The starting design is a 123-residue nanobody directed at the [ribosomal protein bS18]-alanine N-acetyltransferase of Parashewanella. All structures and outcomes described here are computed predictions, and none has been tested experimentally.

Target sequence: MNTTAQNQFKFVTTKKQHLEQILEIENSAHSYPWSESNLSSCFSRLYHNTGVELNGKLVAFSIIHQVVDESTLMDICVHPNYQGFGFGKQLLIHAIDQAKNRNSAVMMLEVRASNHKALSLYEHLGFTETHRRKEYYQADSKREDAIMMELRFD

Starting nanobody: QVQLQESGGGLVQPGGSLRLSCAASGDFLGDFAVGWYRQAPGHQRELVAVKFSDGAELYTESVKGRFTISRDNARKMVYLQMNSLKPEDTAVYYCNARRTVKLGRRLYEYDYWGQGTQVTVSS

Residues are numbered sequentially along each chain, not by an antibody scheme. In CDR2, the nanobody's V50, F52, A56 and L58 cover a patch formed by target L54, Y82, F85 and F87, with D54 pairing with target K57 alongside. CDR3 runs from target F85 and P80 to the stretch between N27 and Y32, and forms salt bridges from R105 to target D140 and from E109 to target K117. Each variant is built on, and compared with, the best design so far, called the incumbent.

## Variant 1: F28S

F28, in the nanobody's CDR1, has no steady contact with the target. With serine in its place, the design is expected to be a stronger binder, and it becomes the incumbent. S28 makes no steady contact either, so the contacts do not explain the gain.

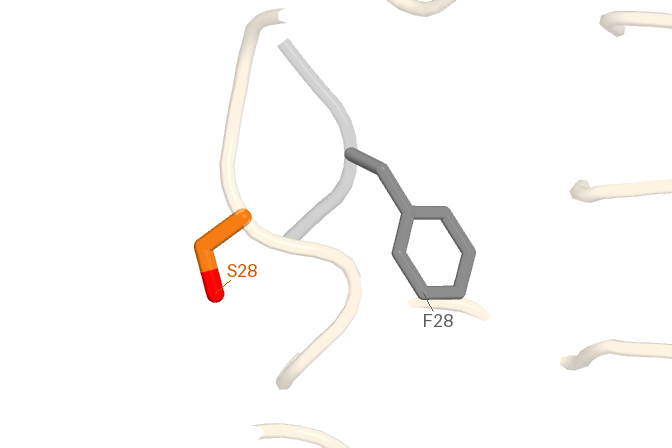
F28S, with no target residue near enough to draw; close-ups show the old side chain in gray, the new one in orange and target residues in blue. These views use one predicted model apiece and draw its polar contacts as dashes; a bond that most other predictions lack is treated as absent in the text.

## Variant 2: T100I

T100, in CDR3, rests against target P80. The isoleucine variant is expected to be a stronger binder and is carried forward. I100 keeps P80 and also reaches target Q83, while the nanobody's R98 shifts its hydrogen bond from the backbone of target G84 to that of Q83. Isoleucine retains threonine's branched shape but is larger and nonpolar, which probably suits the proline ring and the aliphatic part of the glutamine.

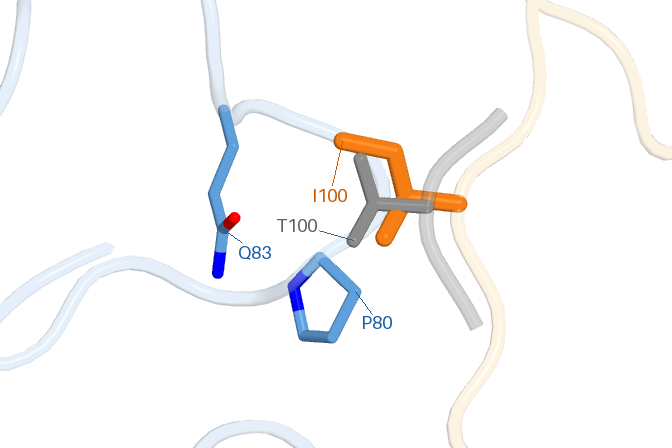
T100I beside target P80 and Q83.

## Variant 3: F52L

F52, in CDR2, lies against target L54, Y82 and F85. Leucine here gives what is expected to be a weaker binder, so F52 stays. L52 retains Y82 and F85 but loses L54. New contacts from the nanobody's E57 backbone to target N7, and from L58 to target F85, do not compensate. The smaller side chain probably cannot span the patch as the flat ring does.

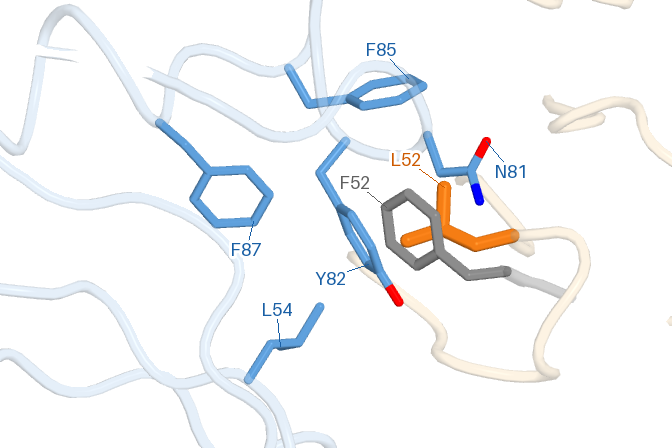
F52L among target L54, N81, Y82, F85 and F87.

## Variant 4: Y59S

Y59, in CDR2, makes no steady target contact in this model. The serine variant is expected to bind about as well as the incumbent and is not adopted. S59 also lacks a steady contact, suggesting that this side chain contributes little to the interface.

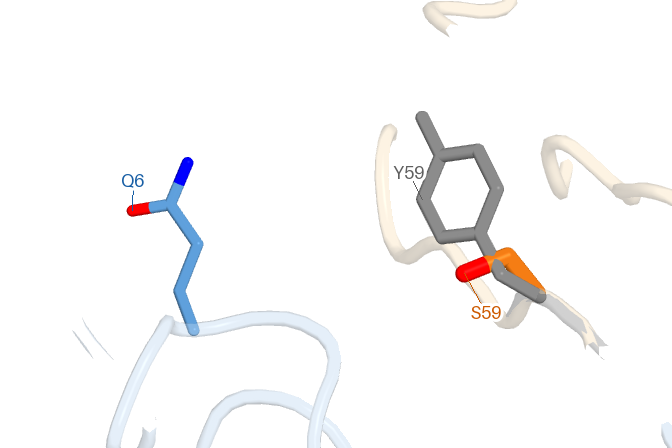
Y59S near target Q6.

## Variant 5: L29I, D31K, R98K

L29 and D31, in CDR1, have no steady target contacts, whereas R98, in CDR3, hydrogen-bonds to the backbone of target Q83. Together the substitutions yield an expected stronger binder, and all three enter the incumbent. I29 and K31 remain without steady contacts. K98 gives up the hydrogen bond and lies against target F85, and the nanobody's R105 loses its packing against target S31. Lysine's aliphatic stem may suit the aromatic ring, but the gain cannot be assigned to any one substitution.

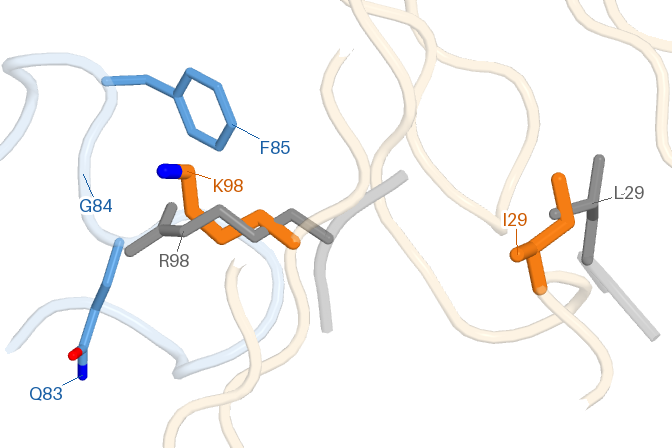
R98K and L29I, with target Q83, G84 and F85.

## Variant 6: R105K

R105, in CDR3, hydrogen-bonds with target S31 and leans on Y32. Expected binding is essentially unchanged with lysine, and arginine is retained. K105 keeps the hydrogen bond from its own backbone but loses the one to the backbone of S31; it packs against S31 and Y32 and forms a salt bridge with target D140. The nanobody's Y59 and T60 also gain hydrogen bonds near the target's N terminus. These changes apparently balance, with either long cationic side chain acceptable.

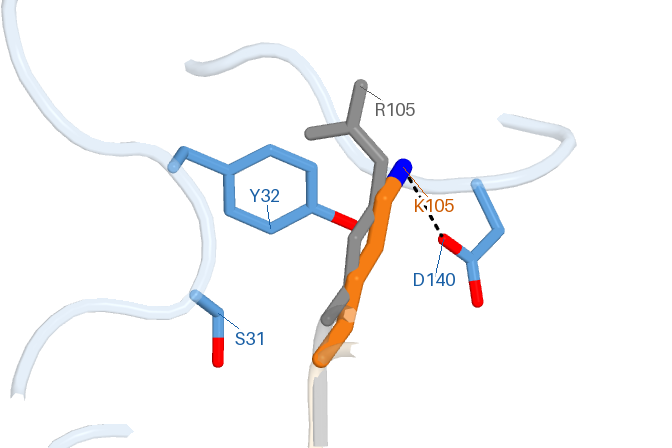
R105K beside target S31, Y32 and D140.

## Variant 7: F52T

Threonine replaces the CDR2 phenylalanine that contacts target L54, Y82 and F85. A weaker binder is expected, and the incumbent stands. T52 touches only Y82, although the nanobody's L58 now meets target F85. A short, partly polar side chain probably leaves this hydrophobic surface poorly covered.

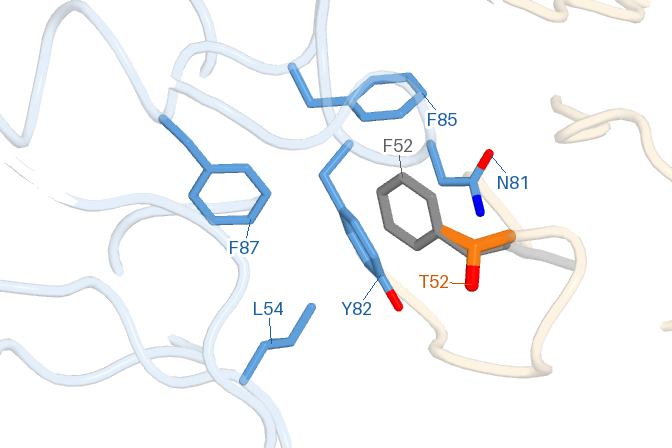
F52T among target L54, N81, Y82, F85 and F87.

## Variant 8: S53R

S53, in CDR2, only grazes target N81. Arginine makes no appreciable difference to expected binding and is not kept. R53 is just as marginally in contact with N81, so its added length and charge seem to find no partner.

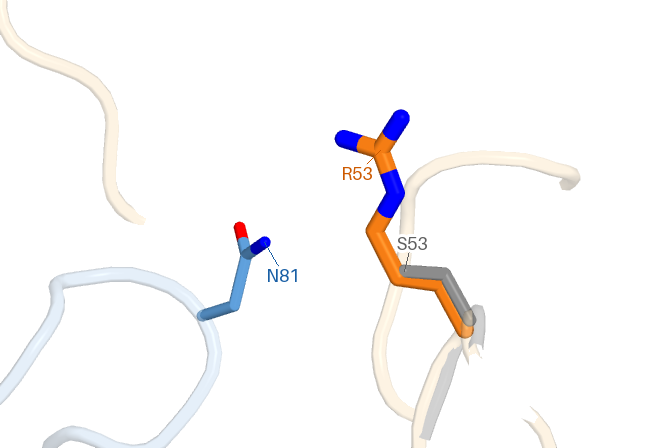
S53R near target N81.

## Variant 9: A33M, F52L, K102R

A33, in CDR1, touches target F85, and F52, in CDR2, contacts L54, Y82 and F85. K102, in CDR3, hydrogen-bonds to the backbones of target N27 and H30 and lies against S28 and H30. This combination is expected to be a much weaker binder and is discarded. It cannot be placed on the target with confidence, so no new contacts can be described. F52L is already unfavorable alone; whether the bulkier M33 or R102 adds to the loss is unresolved.

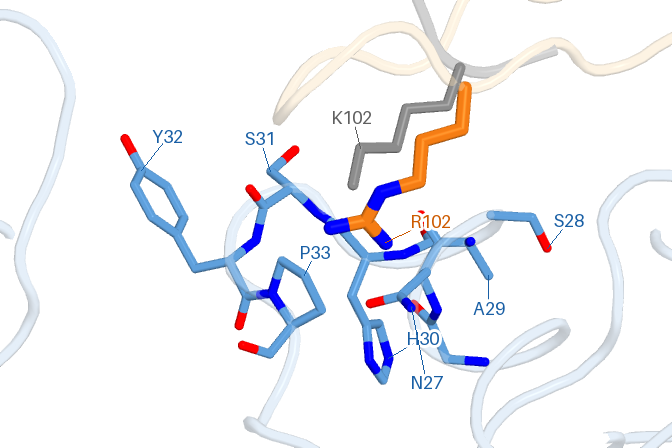
K102R, with the variant superposed on the incumbent's pose, beside target E26 through P33.

## Variant 10: V50Y, A56S, R105V

In CDR2, V50 contacts target F85 and A56 contacts L54; in CDR3, R105 engages target S31 and Y32. The variant is expected to be a far weaker binder, leaving the incumbent in place. Y50 still meets F85, now joined by the nanobody's L58, but S56 touches target N55 instead of L54. V105 keeps only its backbone hydrogen bond to S31, and the nanobody's K102 loses its packing against target H30. Crowding near F85 and a looser CDR3 are both plausible causes, but neither is isolated.

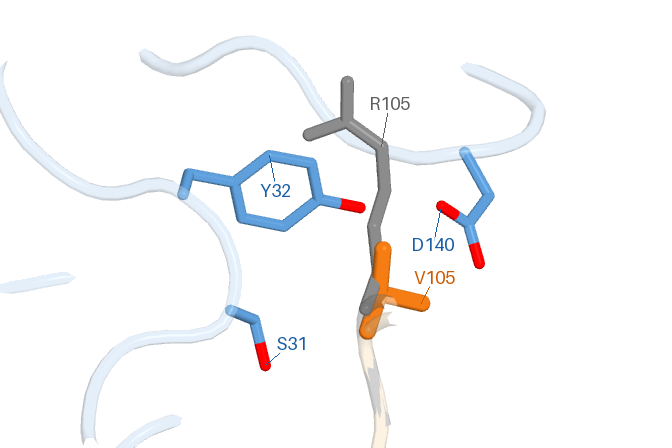
R105V beside target S31, Y32 and D140.

## Variant 11: D54G

The nanobody's D54, in CDR2, forms a salt bridge with target K57 and a hydrogen bond with Y82. With glycine, the design is expected to be a weaker binder, so aspartate remains. G54 has no steady target contact. Loss of the carboxylate's interactions is the likely cause, though glycine may also make the loop more flexible.

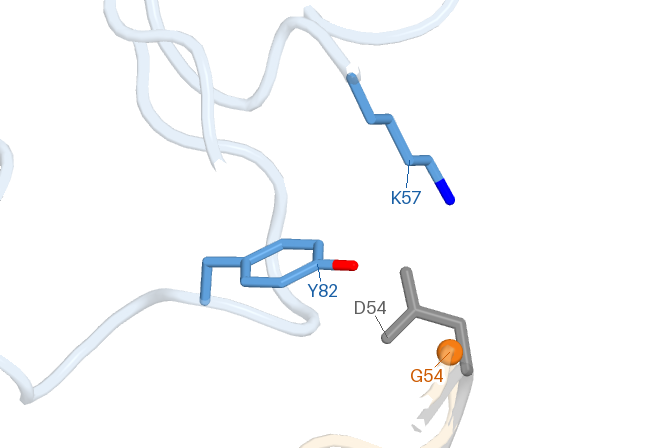
D54G beside target K57 and Y82.

## Variant 12: E109D

E109, in CDR3, pairs with target K117. The aspartate variant is expected to be neither a stronger nor a weaker binder and is set aside. Shorter by a methylene group, D109 only brushes K117, which suggests that this salt bridge matters little.

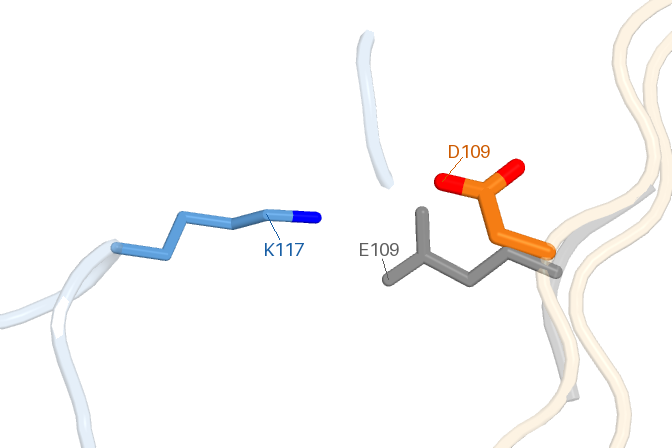
E109D near target K117.

## Variant 13: F52L

Leucine again replaces the ring that contacts target L54, Y82 and F85, now in the background of variant 5. The result is expected to be a much weaker binder and is not retained. As before, L52 loses target L54 while the nanobody's L58 gains F85. Here the nanobody's Y59 also loses a backbone hydrogen bond to target Q8. Incomplete coverage of the patch again seems responsible, although the contacts do not clearly account for the larger penalty.

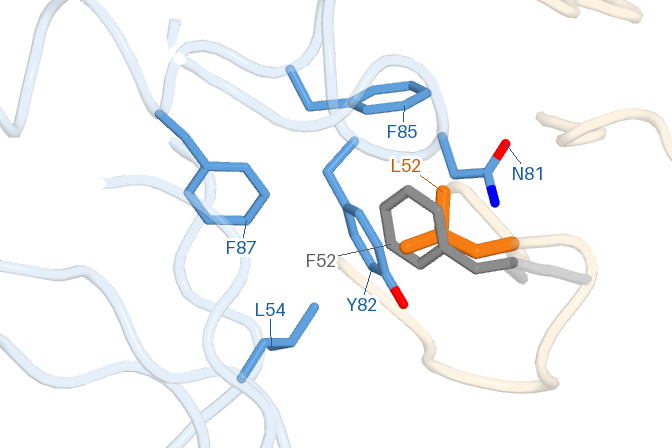
F52L with target L54, N81, Y82, F85 and F87.

## Variant 14: E57D, L58F, E109D

In CDR2, E57 lightly touches target Q8 and L54, while L58 rests on Q8, L54 and F87. E109, in CDR3, pairs with target K117. The combination is expected to be a weaker binder than the incumbent, which is kept. D57 makes a backbone hydrogen bond to target N55, F58 contacts N7, F9, L54 and F87, and D109 holds the salt bridge. The nanobody's F52 gains target F87, but A56 loses L54. Because E109D alone is neutral, the CDR2 substitutions are the likelier cause, perhaps by shifting how the loop sits.

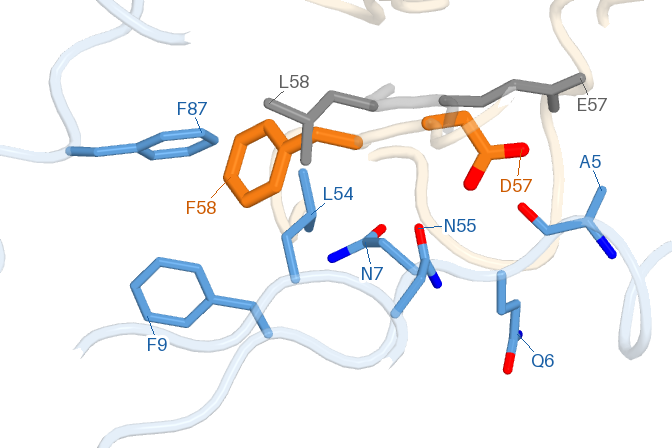
L58F and E57D, with target A5, Q6, N7, F9, L54, N55 and F87.

## Variant 15: V50Y, L58F, R105Y

Aromatic residues replace V50, which touches target F85; L58, which contacts Q8, L54 and F87; and R105, which engages S31 and Y32. A far weaker binder is expected, and the substitutions are dropped. The prediction gives no reliable binding arrangement. Added bulk may be hard to accommodate, and both V50Y and L58F appear in other unfavorable combinations, but none of these substitutions is tested alone.

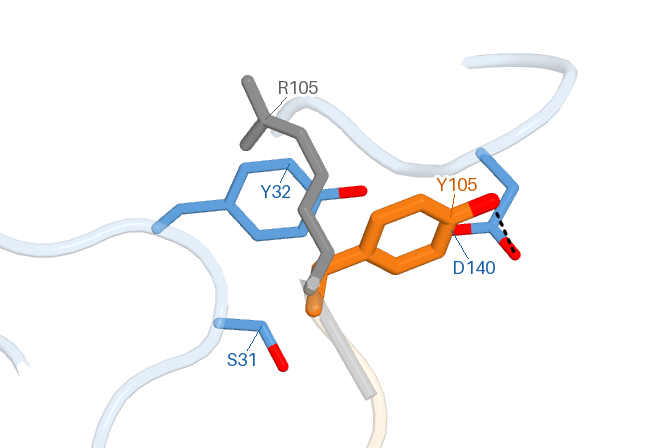
R105Y with target S31, Y32 and D140.

## Final design

The best design overall is variant 5, which carries F28S, L29I, D31K, R98K and T100I. It is expected to be a much stronger binder than the starting design, and its interface is predicted with confidence.

Final nanobody: QVQLQESGGGLVQPGGSLRLSCAASGDSIGKFAVGWYRQAPGHQRELVAVKFSDGAELYTESVKGRFTISRDNARKMVYLQMNSLKPEDTAVYYCNAKRIVKLGRRLYEYDYWGQGTQVTVSS

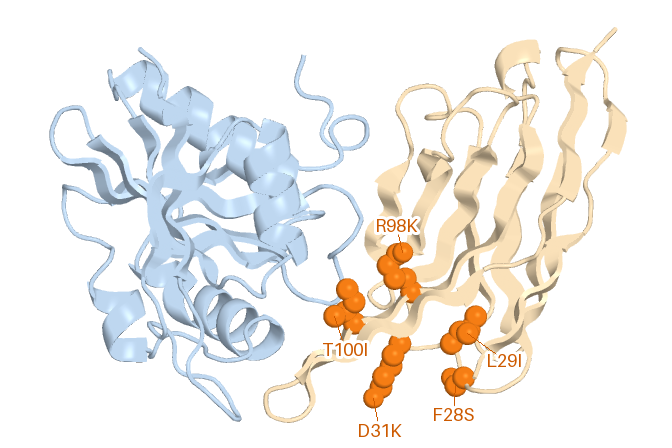
The final complex, with the target in pale blue, the nanobody in pale orange and side chains that differ from the start as orange spheres.

The predictions favor a nanobody with an aromatic F52 spanning target L54, Y82 and F85, an acidic D54 facing target K57 and Y82, and a branched hydrophobic I100 against target P80 and Q83. Around this core, the best design uses compact nonpolar residues at positions 33, 50, 56 and 58, K98 against target F85, K102 along the backbone of target N27 and H30, and L107 against target A29, although none of these is varied alone. Position 105 accepts arginine or lysine beside target S31 and Y32, and positions 53, 59 and 109 tolerate the single substitutions tried. Serine is favored over phenylalanine at the nanobody's position 28, for reasons the contacts do not reveal.

The predictions argue most clearly against shrinking F52 or removing the carboxylate of D54. On the less direct evidence of combined substitutions, they also disfavor larger side chains at positions 33, 50 and 58 and uncharged replacements at position 105.